# Side-chain swaps in a minibinder against HypA

The target is the bacterial hydrogenase maturation factor HypA: MHELSVTQGLVDMLVEEAEKRKVKKVTKVTVVIGELTGIESESVKFYFDILTENTVAEGAELVFKIVRAQFKCTQCGNVFERSNFTFKCPVCGGQGVLIDKRGKEFYIESIEVE

The starting design is a 67-residue minibinder: NNSVMEKNENGVTVIRMNQTYDEIMAAMREAKRQGYPEMRRRLEKQLAAAEPGSRKYRGIIEILASQ

The site spans a strand edge and neighbouring helices of HypA. Binder T13, I15 and M17 form backbone hydrogen bonds with target V113, I111 and E109. The binder's first helix lies along target V6, G9 and M13, while its second and third helices meet target L4, F46, Y47, I50 and L51. Charged target residues, including D12, E16, E17, R21 and E53, border these surfaces.

All structures and binding effects described here come from computation rather than measurement. Each mutant is built on, and compared with, the best design so far. Residues belong to the binder unless assigned to the target.

## N18->R/A31->K

Loop residue N18 has no stable contact, and A31 in the first helix only grazes target D12. With both swaps, computed binding goes up, and the pair is carried forward. R18 lies against target Y107 and hydrogen-bonds to it, while K31 rests on target D12. Longer side chains probably bridge gaps, with lysine suiting its acidic surroundings, but their contributions cannot be separated.

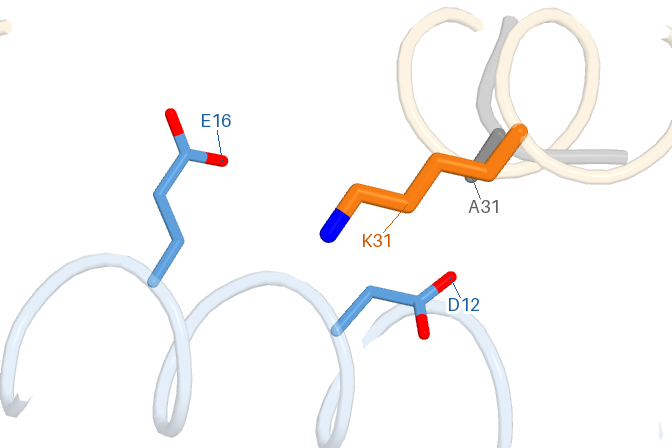
A31->K is shown with the old side chain gray, the new one orange, and target D12 and E16 blue. Each close-up shows one of several predicted models, with close polar atoms joined by dashes; a bond that most other predictions lack is treated as absent in the text.

## V14->I/T20->S/I63->T

V14 and T20 sit at the margins of the interface, whereas I63 in the third helix nestles among target L4, Y47, I50 and L51. The modelled interaction gets much weaker. I14 and S20 remain marginal, and T63 retains only target L4. A smaller, polar side chain in this hydrophobic patch is the likely cause.

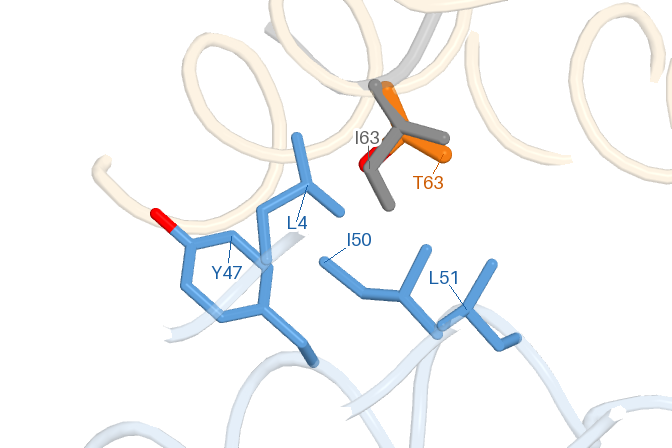
I63->T is shown with target L4, Y47, I50 and L51.

## N8->Q/R16->P/R18->L/M28->F

N8 and R16 skim the target strand, R18 hydrogen-bonds to target Y107, and M28 covers target Q8 and G9. This mutant is expected to be a weaker binder. F28 shifts to target S5 and Q8, L18 loses the side-chain hydrogen bond, and S3 releases target E17 and R21. These losses, or proline's poor fit in a strand, may outweigh new backbone bonds to target F106 and I108.

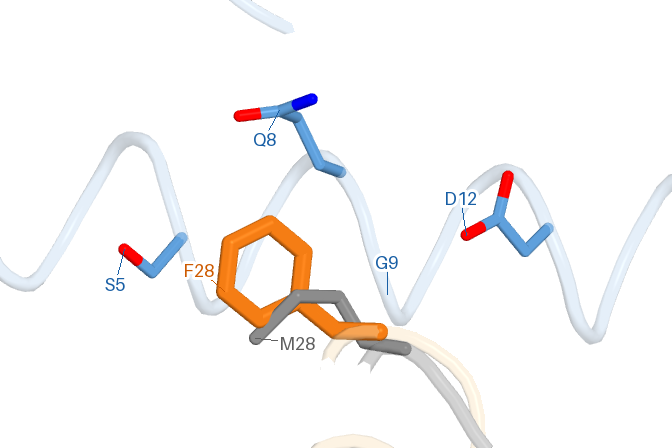
M28->F appears beside target S5, Q8, G9 and D12.

## M5->E/M28->Y/Q46->M

M5 leans on target R21, M28 covers target Q8 and G9, and Q46 hydrogen-bonds to the backbone of target I50. Computed binding is essentially unchanged, so the swaps are not kept. E5 forms a salt bridge with target R21, Y28 meets target S5 and Q8, and M46 trades the hydrogen bond for nonpolar contact. Gains and losses may cancel.

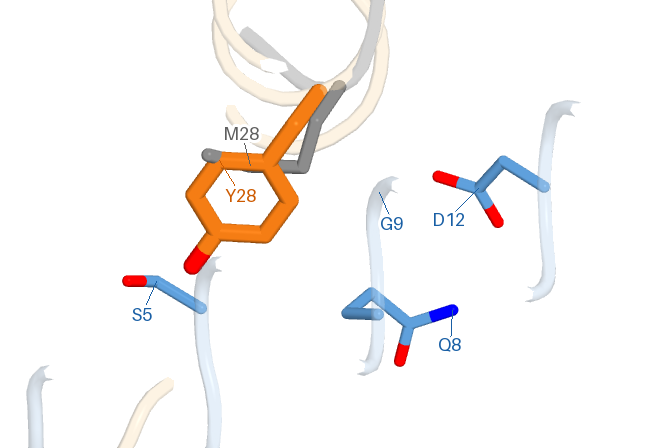
M28->Y appears beside target S5, Q8, G9 and D12.

## S3->K/R16->T/K31->Y/Q46->Y

S3 hydrogen-bonds to target E17 and R21, and R16 skims target E109 and S110. K31 touches target D12, and Q46 meets target I50 and E53. Together the swaps are predicted to impair binding severely. The mutant cannot be placed reliably on HypA, so contacts offer no explanation.

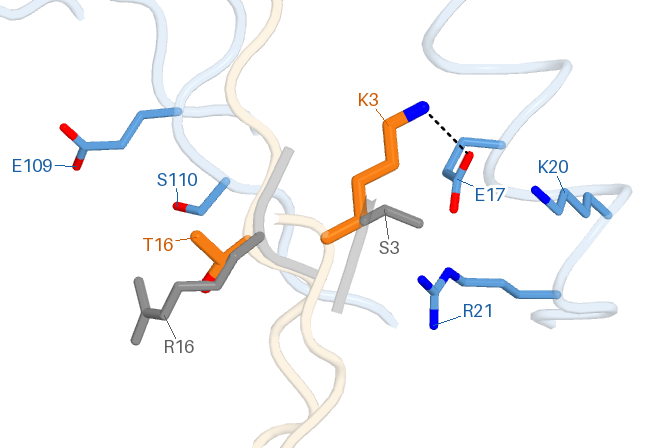
S3->K and R16->T are drawn with target E17, K20, R21, E109 and S110.

## N1->F/S3->V/I15->T/L43->E

N1 hydrogen-bonds to target K20, and S3 to target E17 and R21. Strand residue I15 sits against target E17, R21, I111 and V113, while L43 brushes target I50. Computed binding drops sharply. No trustworthy arrangement of the complex emerges, so a penalty for making I15 and L43 polar remains conjecture.

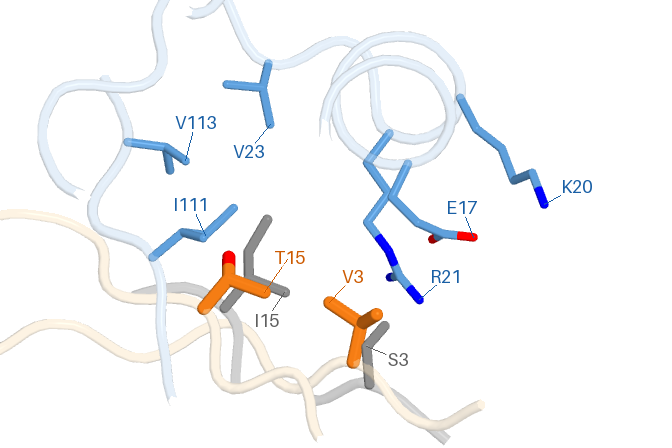
I15->T and S3->V are drawn with target E17, K20, R21, V23, I111 and V113.

## I15->V/M17->H/E62->L

I15 reaches target I111 and V113, M17 touches target E17 and I108, and E62 hydrogen-bonds to target Y47. The result is expected to be a much weaker binder. Backbone pairing survives, but V15 loses side-chain contact with target I111 and V113, H17 meets target M13 and I108, and L62 scarcely reaches target Y47. Thinner packing and the lost hydrogen bond could both contribute.

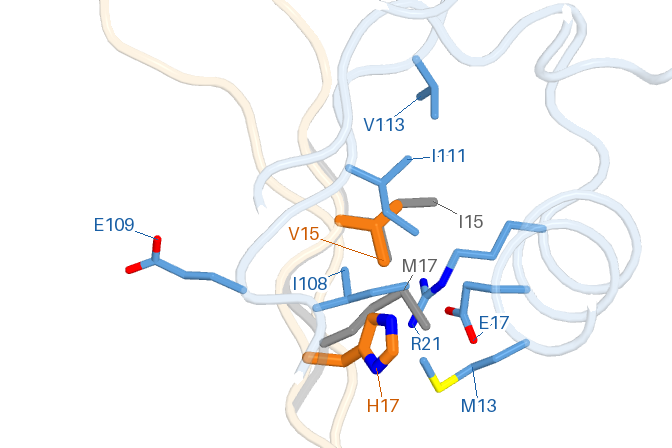
I15->V and M17->H are shown with target M13, E17, R21, I108, E109, I111 and V113.

## N1->Q/M17->F/R55->E/K56->R

N1 hydrogen-bonds to target K20, and M17 touches target E17 and I108. In the third helix, R55 lies on target F46 and K56 pairs with target E53. The modelled interaction gets weaker. Although F17 adds contact with target S110 and I111 and R56 preserves the salt bridge, Q1 disengages and E55 nearly leaves target F46. Those losses may be responsible, or the rigid F17 may disturb nearby packing.

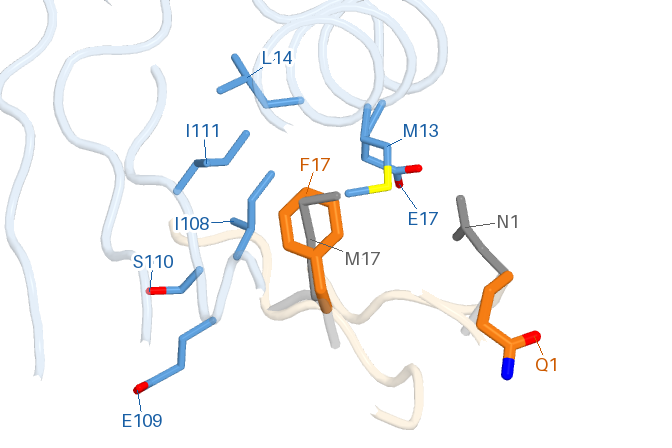
M17->F and N1->Q appear with target M13, L14, E17 and I108 through I111.

## Q19->R/A27->F/M28->Y/K56->R

Loop residue Q19 rests on target M13, which A27 hardly reaches. M28 covers target Q8 and G9, and K56 pairs with target E53. This combination is predicted to improve binding and becomes the best design so far.

R19 adds a salt bridge to target E17, along with packing and a backbone bond to target I108. F27 spreads over target D12, M13 and E16, Y28 covers target S5, Q8 and G9, and K31 gains a salt bridge to target E16. Fuller coverage of the target helix probably helps. Because Y28 and R56 also occur in mutants that bring no gain, R19 and F27 are plausible contributors, though neither is tested alone.

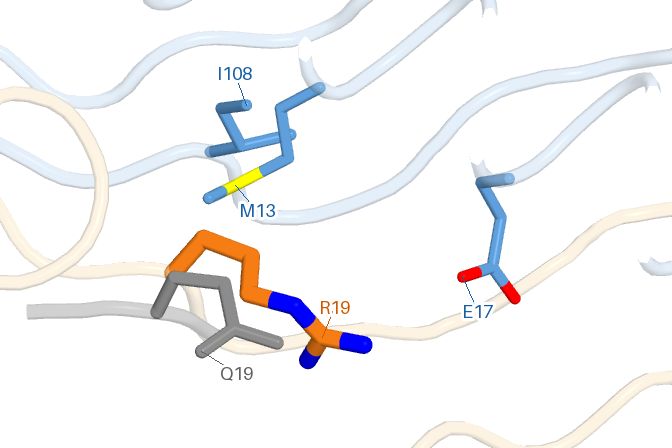
Q19->R is shown with target M13, E17 and I108.

## S3->F/Y21->F/Y36->E/R55->I

S3 hydrogen-bonds to target E17 and R21, Y21 touches target M1, V6 and F106, and R55 lies on target F46. Y36 rests against target Q8 and hydrogen-bonds to target D12. Computed binding goes down. F21 and I55 keep similar contacts, but F3 loses serine's hydrogen bonds. E36 bonds to target Q8 while bringing a negative charge near target D12, a likely source of repulsion.

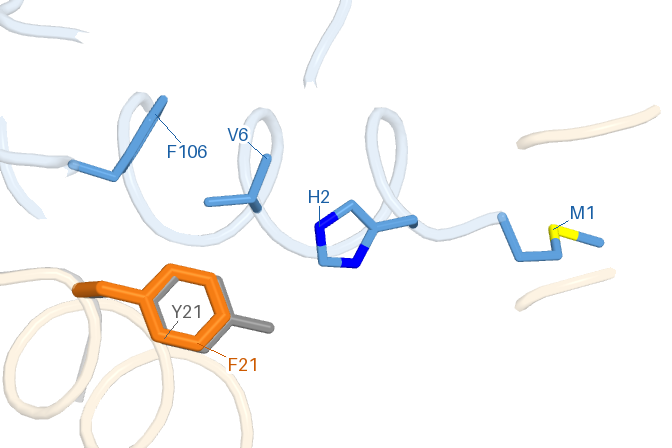
Y21->F is drawn with target M1, H2, V6 and F106.

## M5->E/P37->T/Q46->M

M5 in the first strand leans on target R21. In the second helix, P37 has no lasting contact and Q46 now hydrogen-bonds to target E53. The modelled interaction gets stronger, and all three swaps are kept.

E5 forms a salt bridge with target R21, M46 lies across target I50 and E53, and T37 stays off the interface. Charge pairing and hydrophobic cover seem suitable here, yet E5 and M46 give no net gain in the earlier mutant. The altered background or an indirect effect of T37 may make the difference.

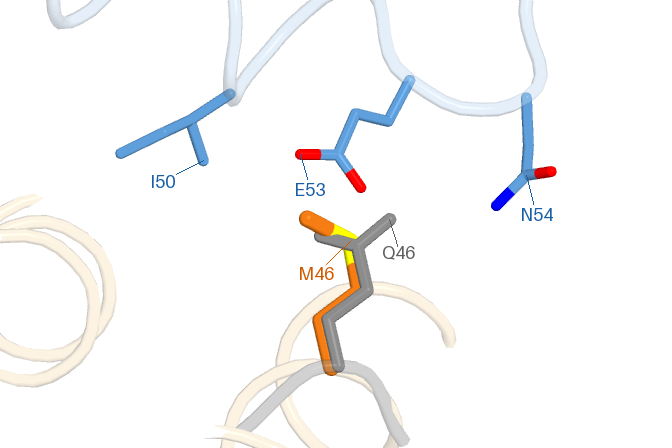
Q46->M appears with target I50, E53 and N54.

## R18->E/F27->Y

R18 lies against target Y107, and F27 covers target D12, M13 and E16. These swaps are predicted to impair binding. Both positions retain their partners, and Y27 even adds a hydrogen bond to target E16, so the contacts do not explain the decline. An extra negative charge near the target's acidic strand, or the cost of stripping water from a hydroxyl, might contribute.

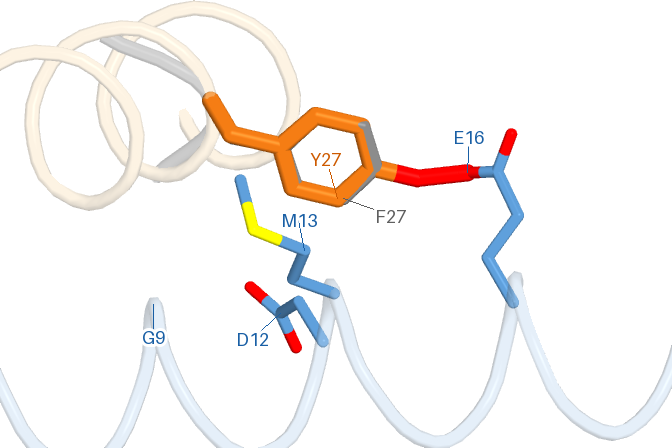
F27->Y is shown with target G9, D12, M13 and E16.

## R16->D/F27->Y/Y36->A

R16 skims target E109 and S110, F27 covers target D12, M13 and E16, and Y36 engages target Q8 and D12. Computed binding falls steeply. Y27 again bonds to target E16, but A36 loses hold of the target, and D16 places an acid near target E109. Removing the Y36 ring is the most visible loss, although the other swaps may share the blame.

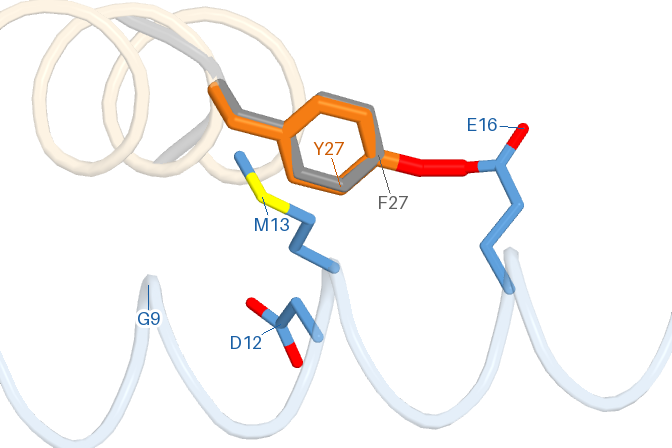
F27->Y is drawn beside target G9, D12, M13 and E16.

## Y21->F/L43->S/G59->N

Y21 touches target H2, V6 and F106. L43 brushes target I50, and G59 lies just at the surface of target F46, Y47 and I50. A far weaker binder is expected. F21 keeps its partners, S43 loses contact, and N59 presses on target F46. Asparagine may crowd a close approach between helices, and serine may weaken the binder's own core.

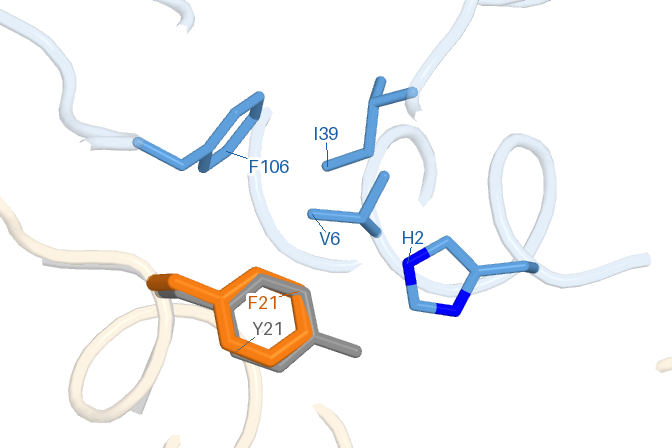
Y21->F appears with target H2, V6, I39 and F106.

## R19->K/M46->F

R19 contacts target M13 and I108, while M46 spans target I50 and E53. The modelled interaction weakens. K19 preserves its contacts, but F46 leaves target I50 and lies on target E53 and N54. The rigid ring may follow the hydrophobic surface less well than methionine, though a cost from lysine is not excluded.

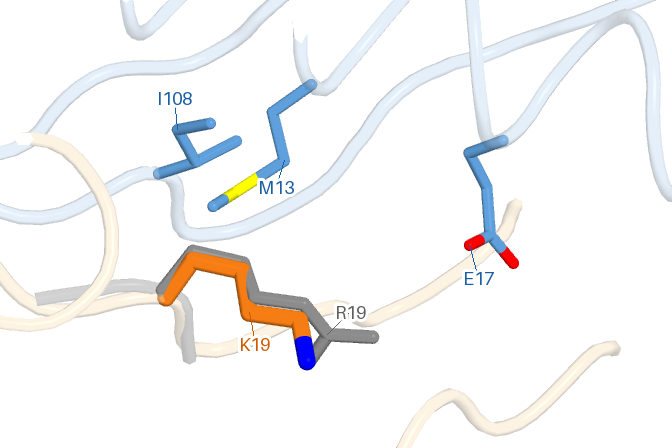
R19->K is shown with target M13, E17 and I108.

## E5->R/M17->Q/R42->F/I63->T

E5 pairs with target R21, M17 touches target I108 and I111, and R42 hydrogen-bonds to the backbone of target E53. I63 occupies the patch around target Y47. This mutant is predicted to impair binding greatly.

R5 faces a like charge in target R21, Q17 exchanges hydrophobic packing for a hydrogen bond to that arginine, and F42 moves to target L51. T63 again keeps only target L4, and Y36 also disengages. Several causes are plausible, but both mutants containing T63 suffer large predicted losses.

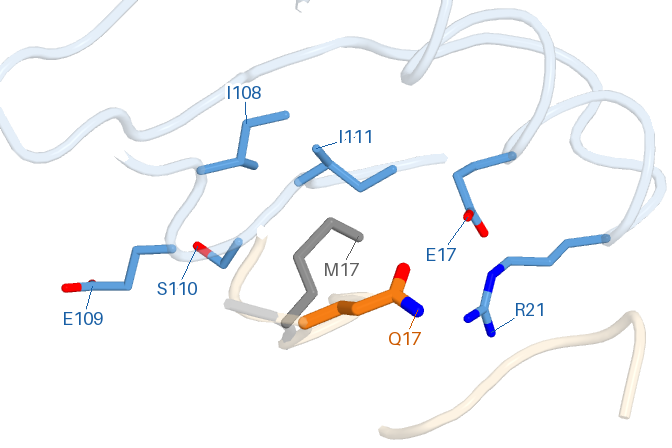
M17->Q is drawn with target E17, R21 and I108 through I111.

## M17->V/E23->D/F27->D

M17 touches target I108 and I111, E23 grazes target M13, and F27 covers target D12, M13 and E16. Computed binding goes down. V17 no longer reaches target I111, D27 keeps only target M13 while approaching the like charge of target E16, and R19 releases target I108. Reduced packing and repulsion probably combine.

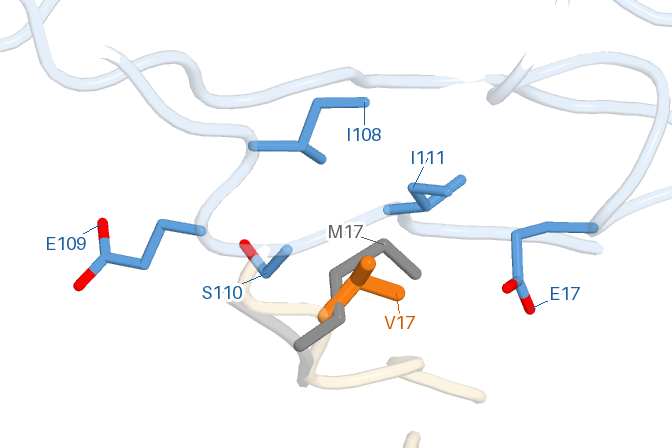
M17->V appears with target E17 and I108 through I111.

## M39->Y/R55->I

M39 in the second helix touches target Q8, while R55 lies on target F46 and pairs with target E42. Predicted binding stays about level, and the best design so far stands. Y39 rests on target L51 and hydrogen-bonds to its backbone, while I55 keeps target F46 without the salt bridge. The changes may offset each other, or both may matter little.

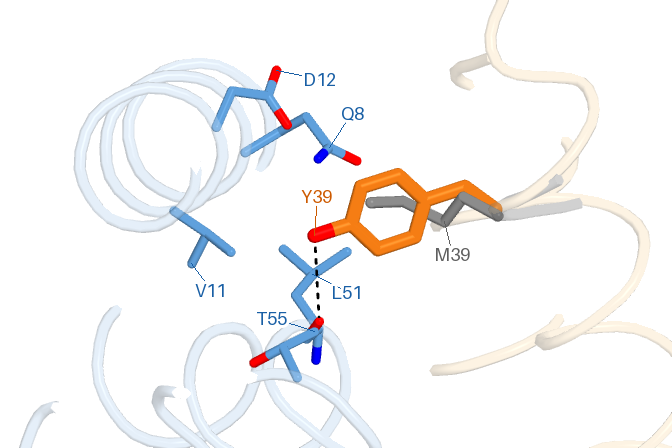
M39->Y is shown with target Q8, V11, D12, L51 and T55.

## The resulting design and what HypA favors

The best design overall carries N18->R/A31->K, Q19->R/A27->F/M28->Y/K56->R and M5->E/P37->T/Q46->M. It is expected to be a much stronger binder than the starting design, and its interface is predicted with confidence.

Its sequence is: NNSVEEKNENGVTVIRMRRTYDEIMAFYREKKRQGYTEMRRRLEKMLAAAEPGSRRYRGIIEILASQ

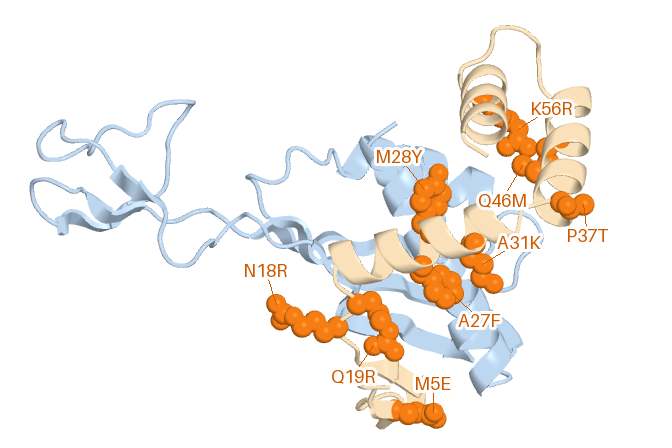
The final complex shows the target in pale blue and the binder in pale orange, with side chains that differ from the start as orange spheres.

Since swaps always come in groups, preferences at single positions are inferences. Along the target strand, the predictions favor backbone pairing supported by sizeable hydrophobic side chains, I15 and M17, followed by the long arginines R18 and R19. Against the target's first helix, they favor aromatic cover from F27, Y28 and Y36, alongside Y21 and I24. Around target I50, they favor aliphatic I63, flexible M46 and possibly a very small residue at position 59. At the rim, they favor complementary charges: E5 for target R21, K31 for target D12 and E16, and lysine or arginine at position 56 for target E53.

The predictions disfavor designs that shrink or add polarity to positions 15, 17, 43 and 63, remove the ring at 27 or 36, or place like charges beside target D12, E16 or R21. An added hydrogen bond is no guarantee of better computed binding, particularly when it comes at the expense of hydrophobic packing.